Designing an antibody against a Spirochaetales NifU family protein

The target is a NifU family protein from Spirochaetales, or possibly one domain of it: MADNIEKSVIDAINAIRPALQNDGGDIEFINYDAESKNAHVKLVGACAGCPMSQLTLTNGVQRYIRETVDPEITVINDNQI

The starting antibody Fv, with each chain numbered sequentially: VH: EVKLVESGGGLVKPGGSLKLSCAASGFTFDLYRQSWVRQTADKRLEWVASILNPKHRRYSGSVKGRFTISRDIARNILYLQMSSLRSEDTAMYYCARMDVLKWRIEHWGQGTLVTVSS VL: DVVVTQTPLSLPVSLGDQASISCRSSEVVRDYDGDGVVEWYLQKPGQSPKLLIYKNSIRAPGVPDRFSGSGSGTDFTLKISRVEAEDLGVYYCFDNYLRTYKFGGGTKLEIK

Co-folded model of the target and the binder:
């Protein structure tokens, strides 16, 4: 059950990577915590250096995962401090 | 230049079928979510269907079970297969595109008219 | 069933007037982040709709700052501070929450 959700999160992230790569960026899956429903990712490349782009992209990734996997999942961008 | 051109509209009798097409240029479909939105004669807008990826297609309650959204990625064509058409399906049908990360409709086609009448 | 209601249906104005259009949802409007995802579109005569405002209050690129959006929960407003001739047409609000995905009934902005 938790492993099926994690695989679905990974698949969702892989599906959106081309959109990020087209803009010179990328995204890395870090882990999925089934208890908190937090999916940890890291934005890399051209997208990693702009805080506003990171927030916008994180929210877009989160909506994609909520629409395709589970509406309660929160995406945490590990680049943001 | 993003361009969306709908076609396939026309006059059809109740209970009939029709397939709409939306030819796209200036982008590739696999980076975007596509939708059909229709506008009735009284100018009301209604979302009809969306496709996000091959496993995720959504339909409004008014068309579920009668309409099928699909796309041909290689040809950049979005389709709407309509069956069991009713008079209330009469509308201008728009093709719409949203970026998978921005989640808003920034591009609309010009529309194609479907008239369902005896 | 969520109902999205727009008022007024017709809004006659003089050029230079302030205009205000209301959008009300029968349920709280939110995205998966907890905030509303109301959008506003303008359809000018003979054209397809075009995005004006997204995420309740953010202007789309190229939209003049005389347009502003506000609201939360169930009640949302589009304001035009000084109406110009190019602003005439039909305005639609849209609840962009995936389980809703409904337009308001439209508001025709027209000259008195």
């Amino acid at each position: 059950m938790a492993d099926n959700i994690e695989k679905s999160v990974i698949d969702a992230i892989n599906a959106i990577r081309p959109a990020l790569q087209n803009d010179g960026g990328d995204i890395e899956f870090i882990n999925y915590d089934a208890e908190s429903k937090n999916a940890h990712v890291k934005l890399v490349g051209a997208c990693a250096g702009c805080p506003m782009s990171q927030l916008t992209l994180t929210n877009g990734v989160q909506r994609y995962i909520r629409e395709t996997v589970d509406p309660e999942i929160t995406v945490i961008n590990d680049n943001q401090i | 230049e993003v361009k969306l051109v709908e076609s396939g509209g026309g006059l059809v009798k109740p209970g009939g079928s029709l397939k709409l097409s939306c030819a796209a240029s200036g982008f590739t479909f696999d980076l975007y979510r596509q939708s059909w939105v229709r506008q009735t004669a009284d100018k009301r807008l209604e979302w009809v269907a969306s496709i996000l990826n091959p496993k995720h297609r959504r339909y409004s309650g008014s068309v579920k079970g009668r309409f099928t959204i699909s796309r041909d990625i290689a040809r950049n064509i979005l389709y709407l297969q309509m069956s069991s058409l009713r008079s209330e399906d009469t509308a201008m049908y728009y093709c719409a595109r949203m970026d998978v990360l921005k989640w808003r409709i920034e591009h609309w086609g010009q529309g194609t008219l479907v008239t369902v009448s005896s | 069933d969520v109902v999205v209601t727009q008022t007024p249906l017709s809004l006659p104005v003089s050029l230079g007037d302030q205009a205000s259009i209301s959008c009300r949802s029968s349920e709280v409007v939110r995205d998966y982040d907890g905030d509303g995802v109301v959008e506003w579109y303008l359809q000018k005569p003979g054209q397809s709709p075009k995005l004006l405002i997204y995420k309740n209050s953010i202007r789309a690129p190229g939209v003049p700052d005389r347009f502003s959006g506000s609201g939360s929960g169930t009640d949302f407003t589009l304001k035009i501070s000084r109406v110009e001739a190019e602003d005439l047409g039909v305005y639609y609000c849209f609840d962009n929450y995936l389980r809703t995905y409904k337009f308001g009934g439209g508001t025709k902005l027209e000259i008195k």

Every structure and binding effect described here is a computed prediction, not a measurement.

1. What happens when heavy Leu31 to Arg and Arg33 to Leu are combined with light Tyr101 to Phe? Predicted affinity is about level with the start. In CDR-H1, Arg31 keeps the leucine's contact with target Ala19 but loses Pro18, and Leu33 gives up a salt bridge to target Glu67. Light Tyr32 gains a hydrogen bond to that glutamate, which may compensate. The starting design remains the current lead.

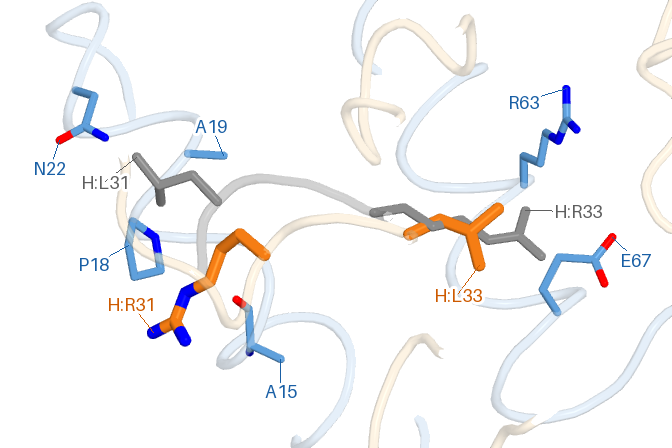
Heavy Leu31 to Arg and Arg33 to Leu near target Pro18, Ala19 and Glu67, with old side chains gray, new ones orange and target residues blue. Dashes in these pictures mark polar contacts in a single prediction; the text follows the consensus of the predictions, so the two can differ.

2. How does the design respond to heavy Leu31 to Asp and Leu101 to Gly, with light Asp33 to Leu and Tyr101 to Trp? Predicted affinity is far lower, and the edits are dropped. The variant cannot be placed reliably, so only the old contacts offer clues. Heavy Leu101 in CDR-H3 rests against target Leu20, Gly60 and Val61, and heavy Leu31 covers target Pro18 and Ala19. Glycine and aspartate plausibly leave these nonpolar surfaces poorly covered.

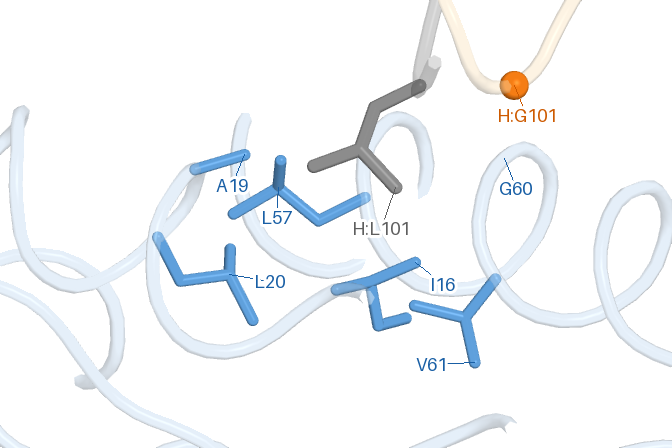
Heavy Leu101 to Gly, laid onto the earlier pose, beside target Leu20, Gly60 and Val61.

3. What comes of heavy Leu101 to Ile, together with light Asp33 to Ser, Asn96 to Asp and Tyr101 to His? The set is expected to hurt badly, and the current lead stays. No dependable binding pose emerges. Isoleucine is as nonpolar as leucine but branches nearer the backbone, so it may fit the same site poorly. Light Asn96 in CDR-L3 hydrogen-bonds to target Arg63, and that may also be disturbed. No single edit can be blamed.

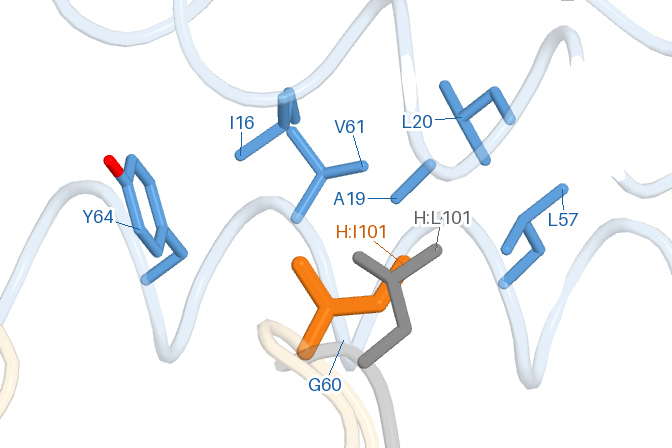
Heavy Leu101 to Ile among target Ile16, Leu20, Gly60 and Val61.

4. What is the effect of heavy Leu52 to Lys and Trp103 to Tyr? It is computed to be strongly unfavorable, with no trustworthy pose, and neither edit is kept. Leu52 in CDR-H2 lies against target Tyr64. Trp103 spans target Gly60, Arg63, Tyr64 and Glu67 and hydrogen-bonds to the Gly60 backbone. A new charge or a new hydroxyl could be costly to bury against this helix.

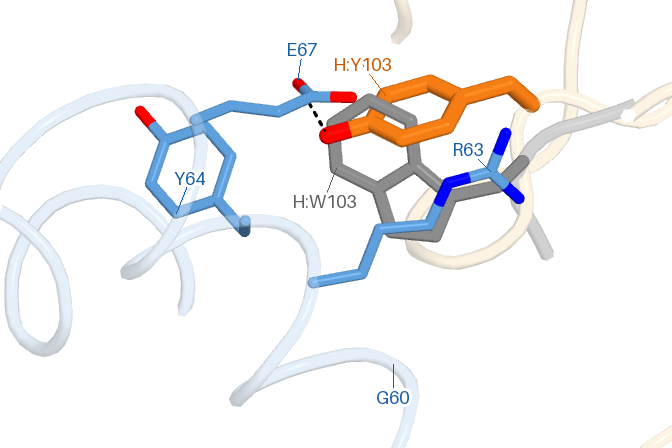
Heavy Trp103 to Tyr beside target Gly60, Arg63, Tyr64 and Glu67.

5. And heavy His56 to Thr with Trp103 to Phe? The predicted effect is positive, and this becomes the current lead. Phe103 covers the same target residues as tryptophan without the hydrogen bond, which suggests that the ring's nonpolar face matters more than that bond. In CDR-H2, His56 only grazes target Glu67, whereas Thr56 sits against Thr68. Heavy Asn53 also picks up target Ala15 and Tyr64. Either edit could supply the gain.

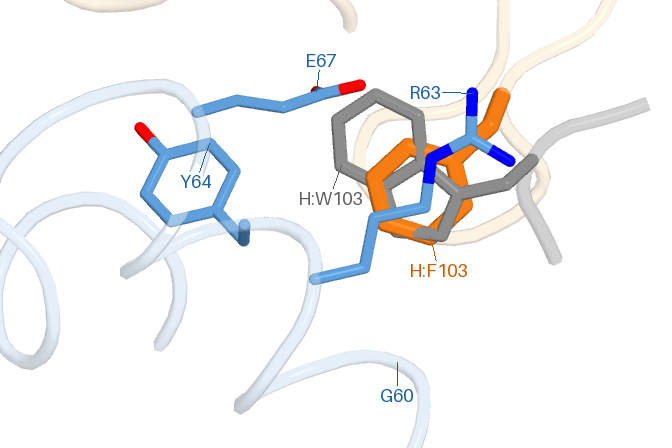
Heavy Trp103 to Phe beside target Gly60, Arg63, Tyr64 and Glu67.

6. Where do heavy Leu101 to Asp and light Tyr32 to His, Asn96 to Phe and Arg99 to Lys take the design? Predicted affinity is much lower, and all are discarded. The binding pose is uncertain. Aspartate would put a charge where heavy Leu101 meets target Ile16 and Gly60, a likely penalty. Light Tyr32 and Asn96, which hydrogen-bond to target Glu67 and Arg63 respectively, change too, so the cause may be shared.

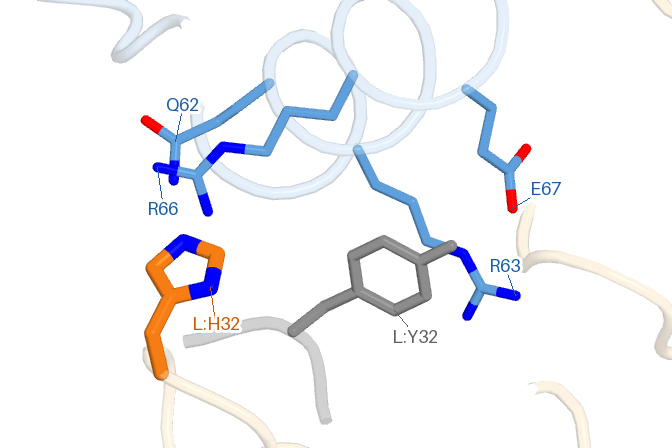
Light Tyr32 to His, laid onto the earlier pose, near target Arg63, Arg66 and Glu67.

7. What follows from heavy Phe29 to Tyr and light Val38 to Leu? The pair is expected to hurt, so the current lead is unchanged. Heavy Phe29 makes no lasting contact, and Tyr29 only brushes target Ala19. Light position 38 stays off the target with either side chain. Heavy Asn53 loses target Ala15 and Tyr64, and light Tyr32 shifts from target Arg63 toward Arg66 and Pro71, so the cost may be indirect.

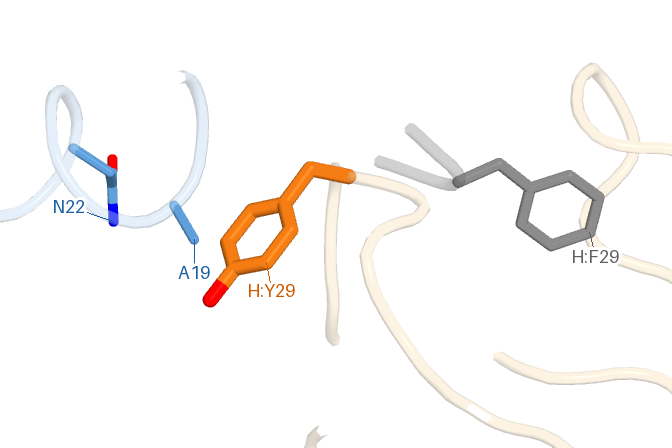
Heavy Phe29 to Tyr near target Ala19 and Asn22.

8. How does heavy Phe29 to Tyr fare alongside heavy Leu31 to Ser and Asn53 to Ser? Predicted affinity is higher, and all three edits enter the current lead. Tyr29 now covers target Pro18, Ala19 and Asn22, the patch Leu31 held, suggesting that the small serine makes room for the ring. Ser53 trades target Ala15 and Tyr64 for Thr68. Heavy Thr28 gains a hydrogen bond to target Asn22, and heavy Thr56 gains one to the Thr68 backbone. Read with trial 7, this shows that an edit's value can depend on its companions.

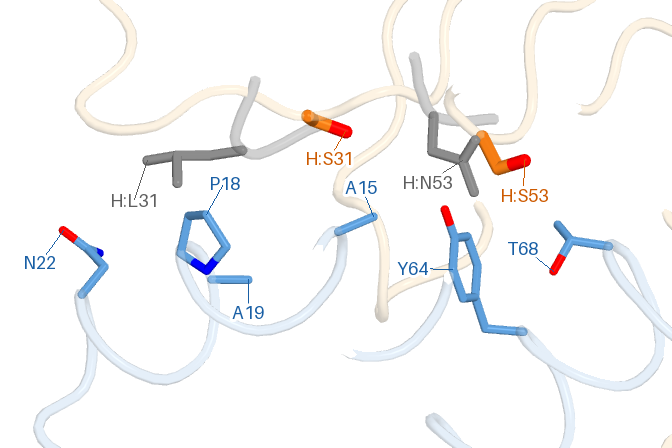
Heavy Asn53 to Ser and Leu31 to Ser, with target Ala15, Pro18, Ala19, Asn22, Tyr64 and Thr68.

9. What do heavy Met98 to Ala and light Tyr32 to Thr do? They are computed to be favorable and are carried forward. In CDR-L1, Thr32 keeps target Arg63 but gives up the tyrosine's contact and hydrogen bond with Glu67, while neighboring light Asp33 settles against target Asn59. Heavy position 98 is off the target before and after. Smaller side chains may let the loops seat better, but the contacts do not clearly explain the gain.

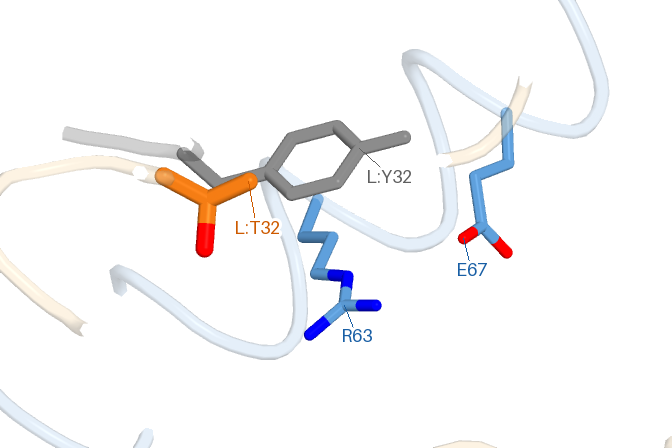
Light Tyr32 to Thr beside target Arg63 and Glu67.

10. What about heavy Arg33 to Ile with light Leu98 to Pro? The predicted effect is neutral, and the current lead stands. Heavy Arg33 forms a salt bridge with target Glu67 but also lies near the positive Arg63, so removing it may cancel an attraction and a repulsion together. Ile33 makes no persistent contact. In CDR-L3, Pro98 keeps the leucine's contact with target Glu67 and adds Arg63.

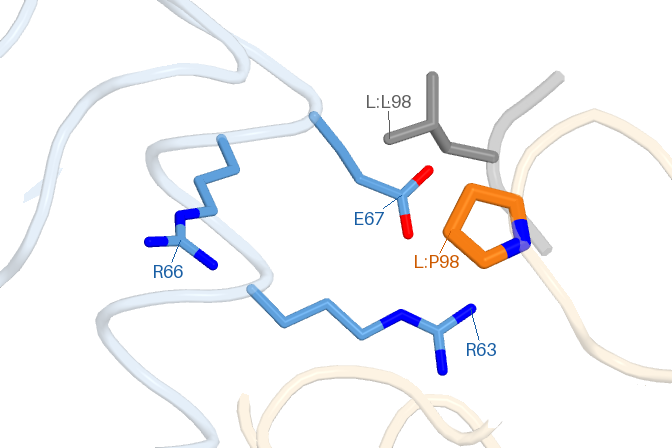
Light Leu98 to Pro near target Arg63, Arg66 and Glu67.

11. How do heavy Tyr32 to Phe and Leu52 to Ile compare with the current lead? Predicted affinity is essentially unchanged, and they are not adopted. Phe32 loses the tyrosine's contact with target Ala15. Ile52 still touches target Thr68 but lacks the backbone hydrogen bond to Tyr64. Heavy Ser31 gains a hydrogen bond to the target's Ala15 backbone and a contact with Ala19, perhaps offsetting these losses.

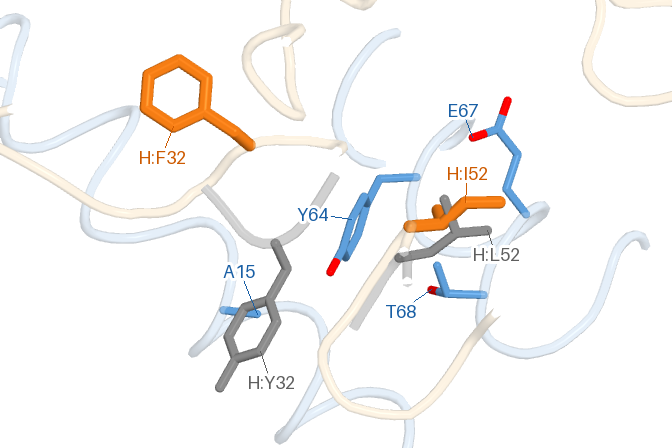
Heavy Leu52 to Ile and Tyr32 to Phe, with target Ala15, Tyr64 and Thr68.

12. What results from heavy Thr56 to Ile and light Tyr101 to Phe? The predicted effect is negative, and both are set aside. Ile56 still meets target Thr68 but has no hydroxyl to bond with its backbone, and heavy Arg58 loses its hydrogen bond to the target's Glu67 backbone. Light Phe101 loses a faint contact with Glu67. Since Phe101 also appears in the neutral trial 1, Ile56 is the likelier cause, though neither edit is tested alone.

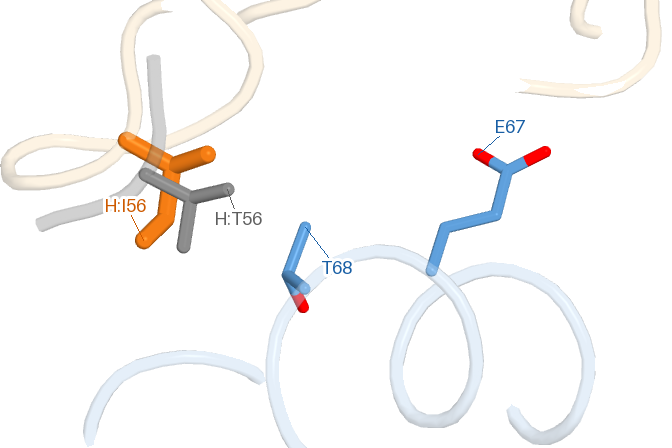
Heavy Thr56 to Ile beside target Glu67 and Thr68.

13. What if heavy Arg33 to Ile and light Leu98 to Pro return, joined by heavy Gln34 to Asp and light Asp33 to Asn? This set is expected to help and becomes the current lead. Light Asn33 loses the aspartate's salt bridge to target Arg66, but keeps the hydrogen bond to Gln62, lies against that residue and adds a backbone hydrogen bond to Asn59. A neutral amide seems to suit these amide neighbors. Heavy Ile33 now reaches target Tyr64, and heavy Ser31 bonds to the target backbone at Ala15 and Ala19. Comparison with trial 10 points to the two added edits, although heavy Asp34 could act only indirectly, as it stays off the target.

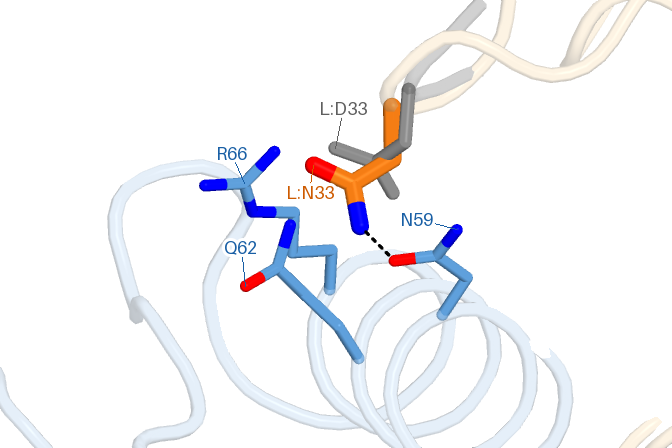
Light Asp33 to Asn beside target Asn59, Gln62 and Arg66.

14. What is the result of heavy Ser31 to Val, Leu52 to Ala, Asp99 to Glu and Phe103 to Leu? Predicted affinity is lower, so the current lead is retained. The antibody shifts on the target. Val31 exchanges the serine's hydrogen bonds for contact with target Ile16 and Tyr64, Ala52 no longer reaches target Glu67 or Thr68, and Glu99 makes no lasting contact. Leu103 leaves target Arg63, Tyr64 and Glu67 for Asn59. Reduced coverage of this helix is a plausible cause.

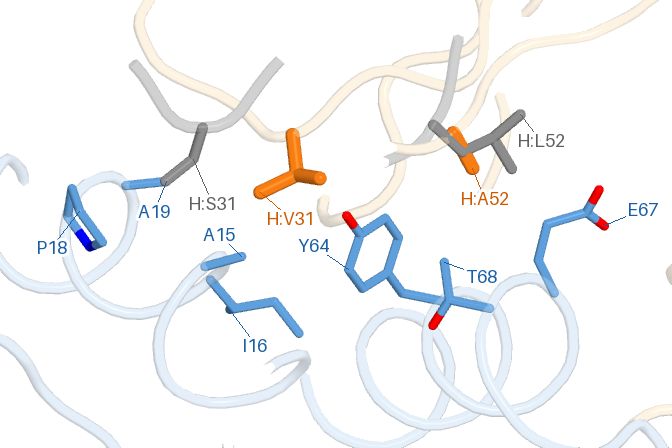
Heavy Ser31 to Val and Leu52 to Ala, with target Ala15, Ile16, Ala19, Tyr64, Glu67 and Thr68.

15. How does the design take heavy Ser31 to Ala and light Asp35 to Glu? The computed effect is negligible, and neither is kept. Heavy Ala31 still touches target Ala19 but loses the hydrogen bonds to the Ala15 and Ala19 backbone. The longer light Glu35 rests against target Asn59, which aspartate only skims. Either the changes offset each other, or small size matters more than the hydroxyl at heavy 31.

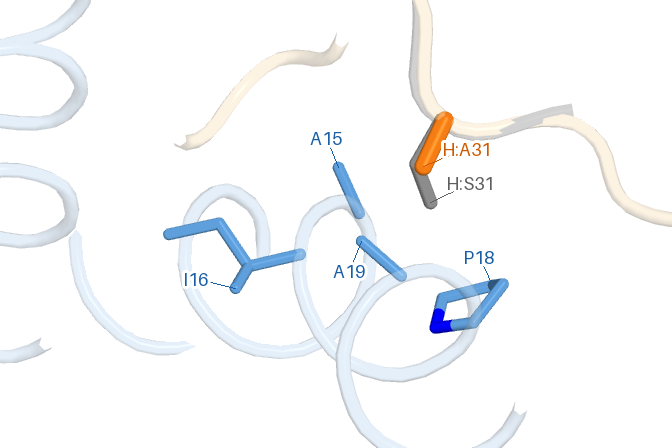
Heavy Ser31 to Ala near target Ala15, Pro18 and Ala19.

The best design overall comes from trial 13 and includes the edits of trials 5, 8 and 9. Its predicted affinity is far higher than at the start, and its interface is modelled with confidence.

Its sequence is: VH: EVKLVESGGGLVKPGGSLKLSCAASGFTYDSYIDSWVRQTADKRLEWVASILSPKTRRYSGSVKGRFTISRDIARNILYLQMSSLRSEDTAMYYCARADVLKFRIEHWGQGTLVTVSS VL: DVVVTQTPLSLPVSLGDQASISCRSSEVVRDTNGDGVVEWYLQKPGQSPKLLIYKNSIRAPGVPDRFSGSGSGTDFTLKISRVEAEDLGVYYCFDNYPRTYKFGGGTKLEIK

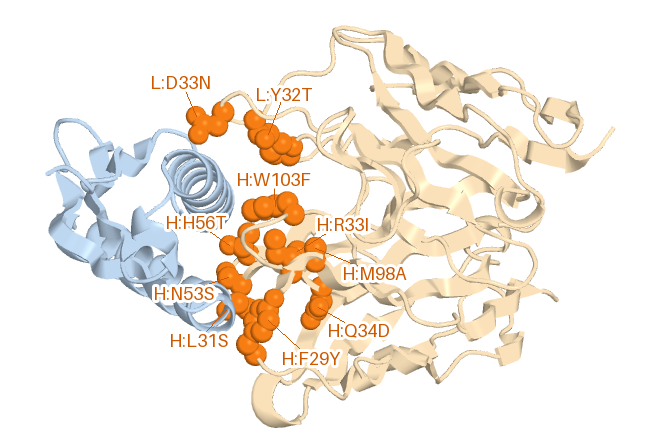
The whole final complex, with the target pale blue, the binder pale orange and side chains that differ from the start as orange spheres.

The predictions favor a binder with a nonpolar center covering the target's helical surface. Heavy Leu101, assisted by Val100, covers target Ile16, Leu20, Gly60 and Val61. An aromatic ring at heavy 103, phenylalanine in the best design, spans target Arg63, Tyr64 and Glu67, with heavy Ile33, heavy Leu52 and light Pro98 filling in along that helix. Heavy Tyr29 covers target Pro18, Ala19 and Asn22, apparently helped by a small residue at heavy 31.

Around this center, the predictions favor mostly small or uncharged polar side chains: heavy Thr28 at target Asn22, heavy Thr56 at Thr68, light Thr32 and Asn96 at Arg63, and light Asn33 at Asn59 and Gln62. The starting salt bridge to target Glu67 appears dispensable. Because edits always come in groups, the cautions are inferences: avoid replacing heavy Leu101, putting a charge or a very small side chain at heavy 52, using tyrosine or leucine at heavy 103, or removing the hydroxyl at heavy 56.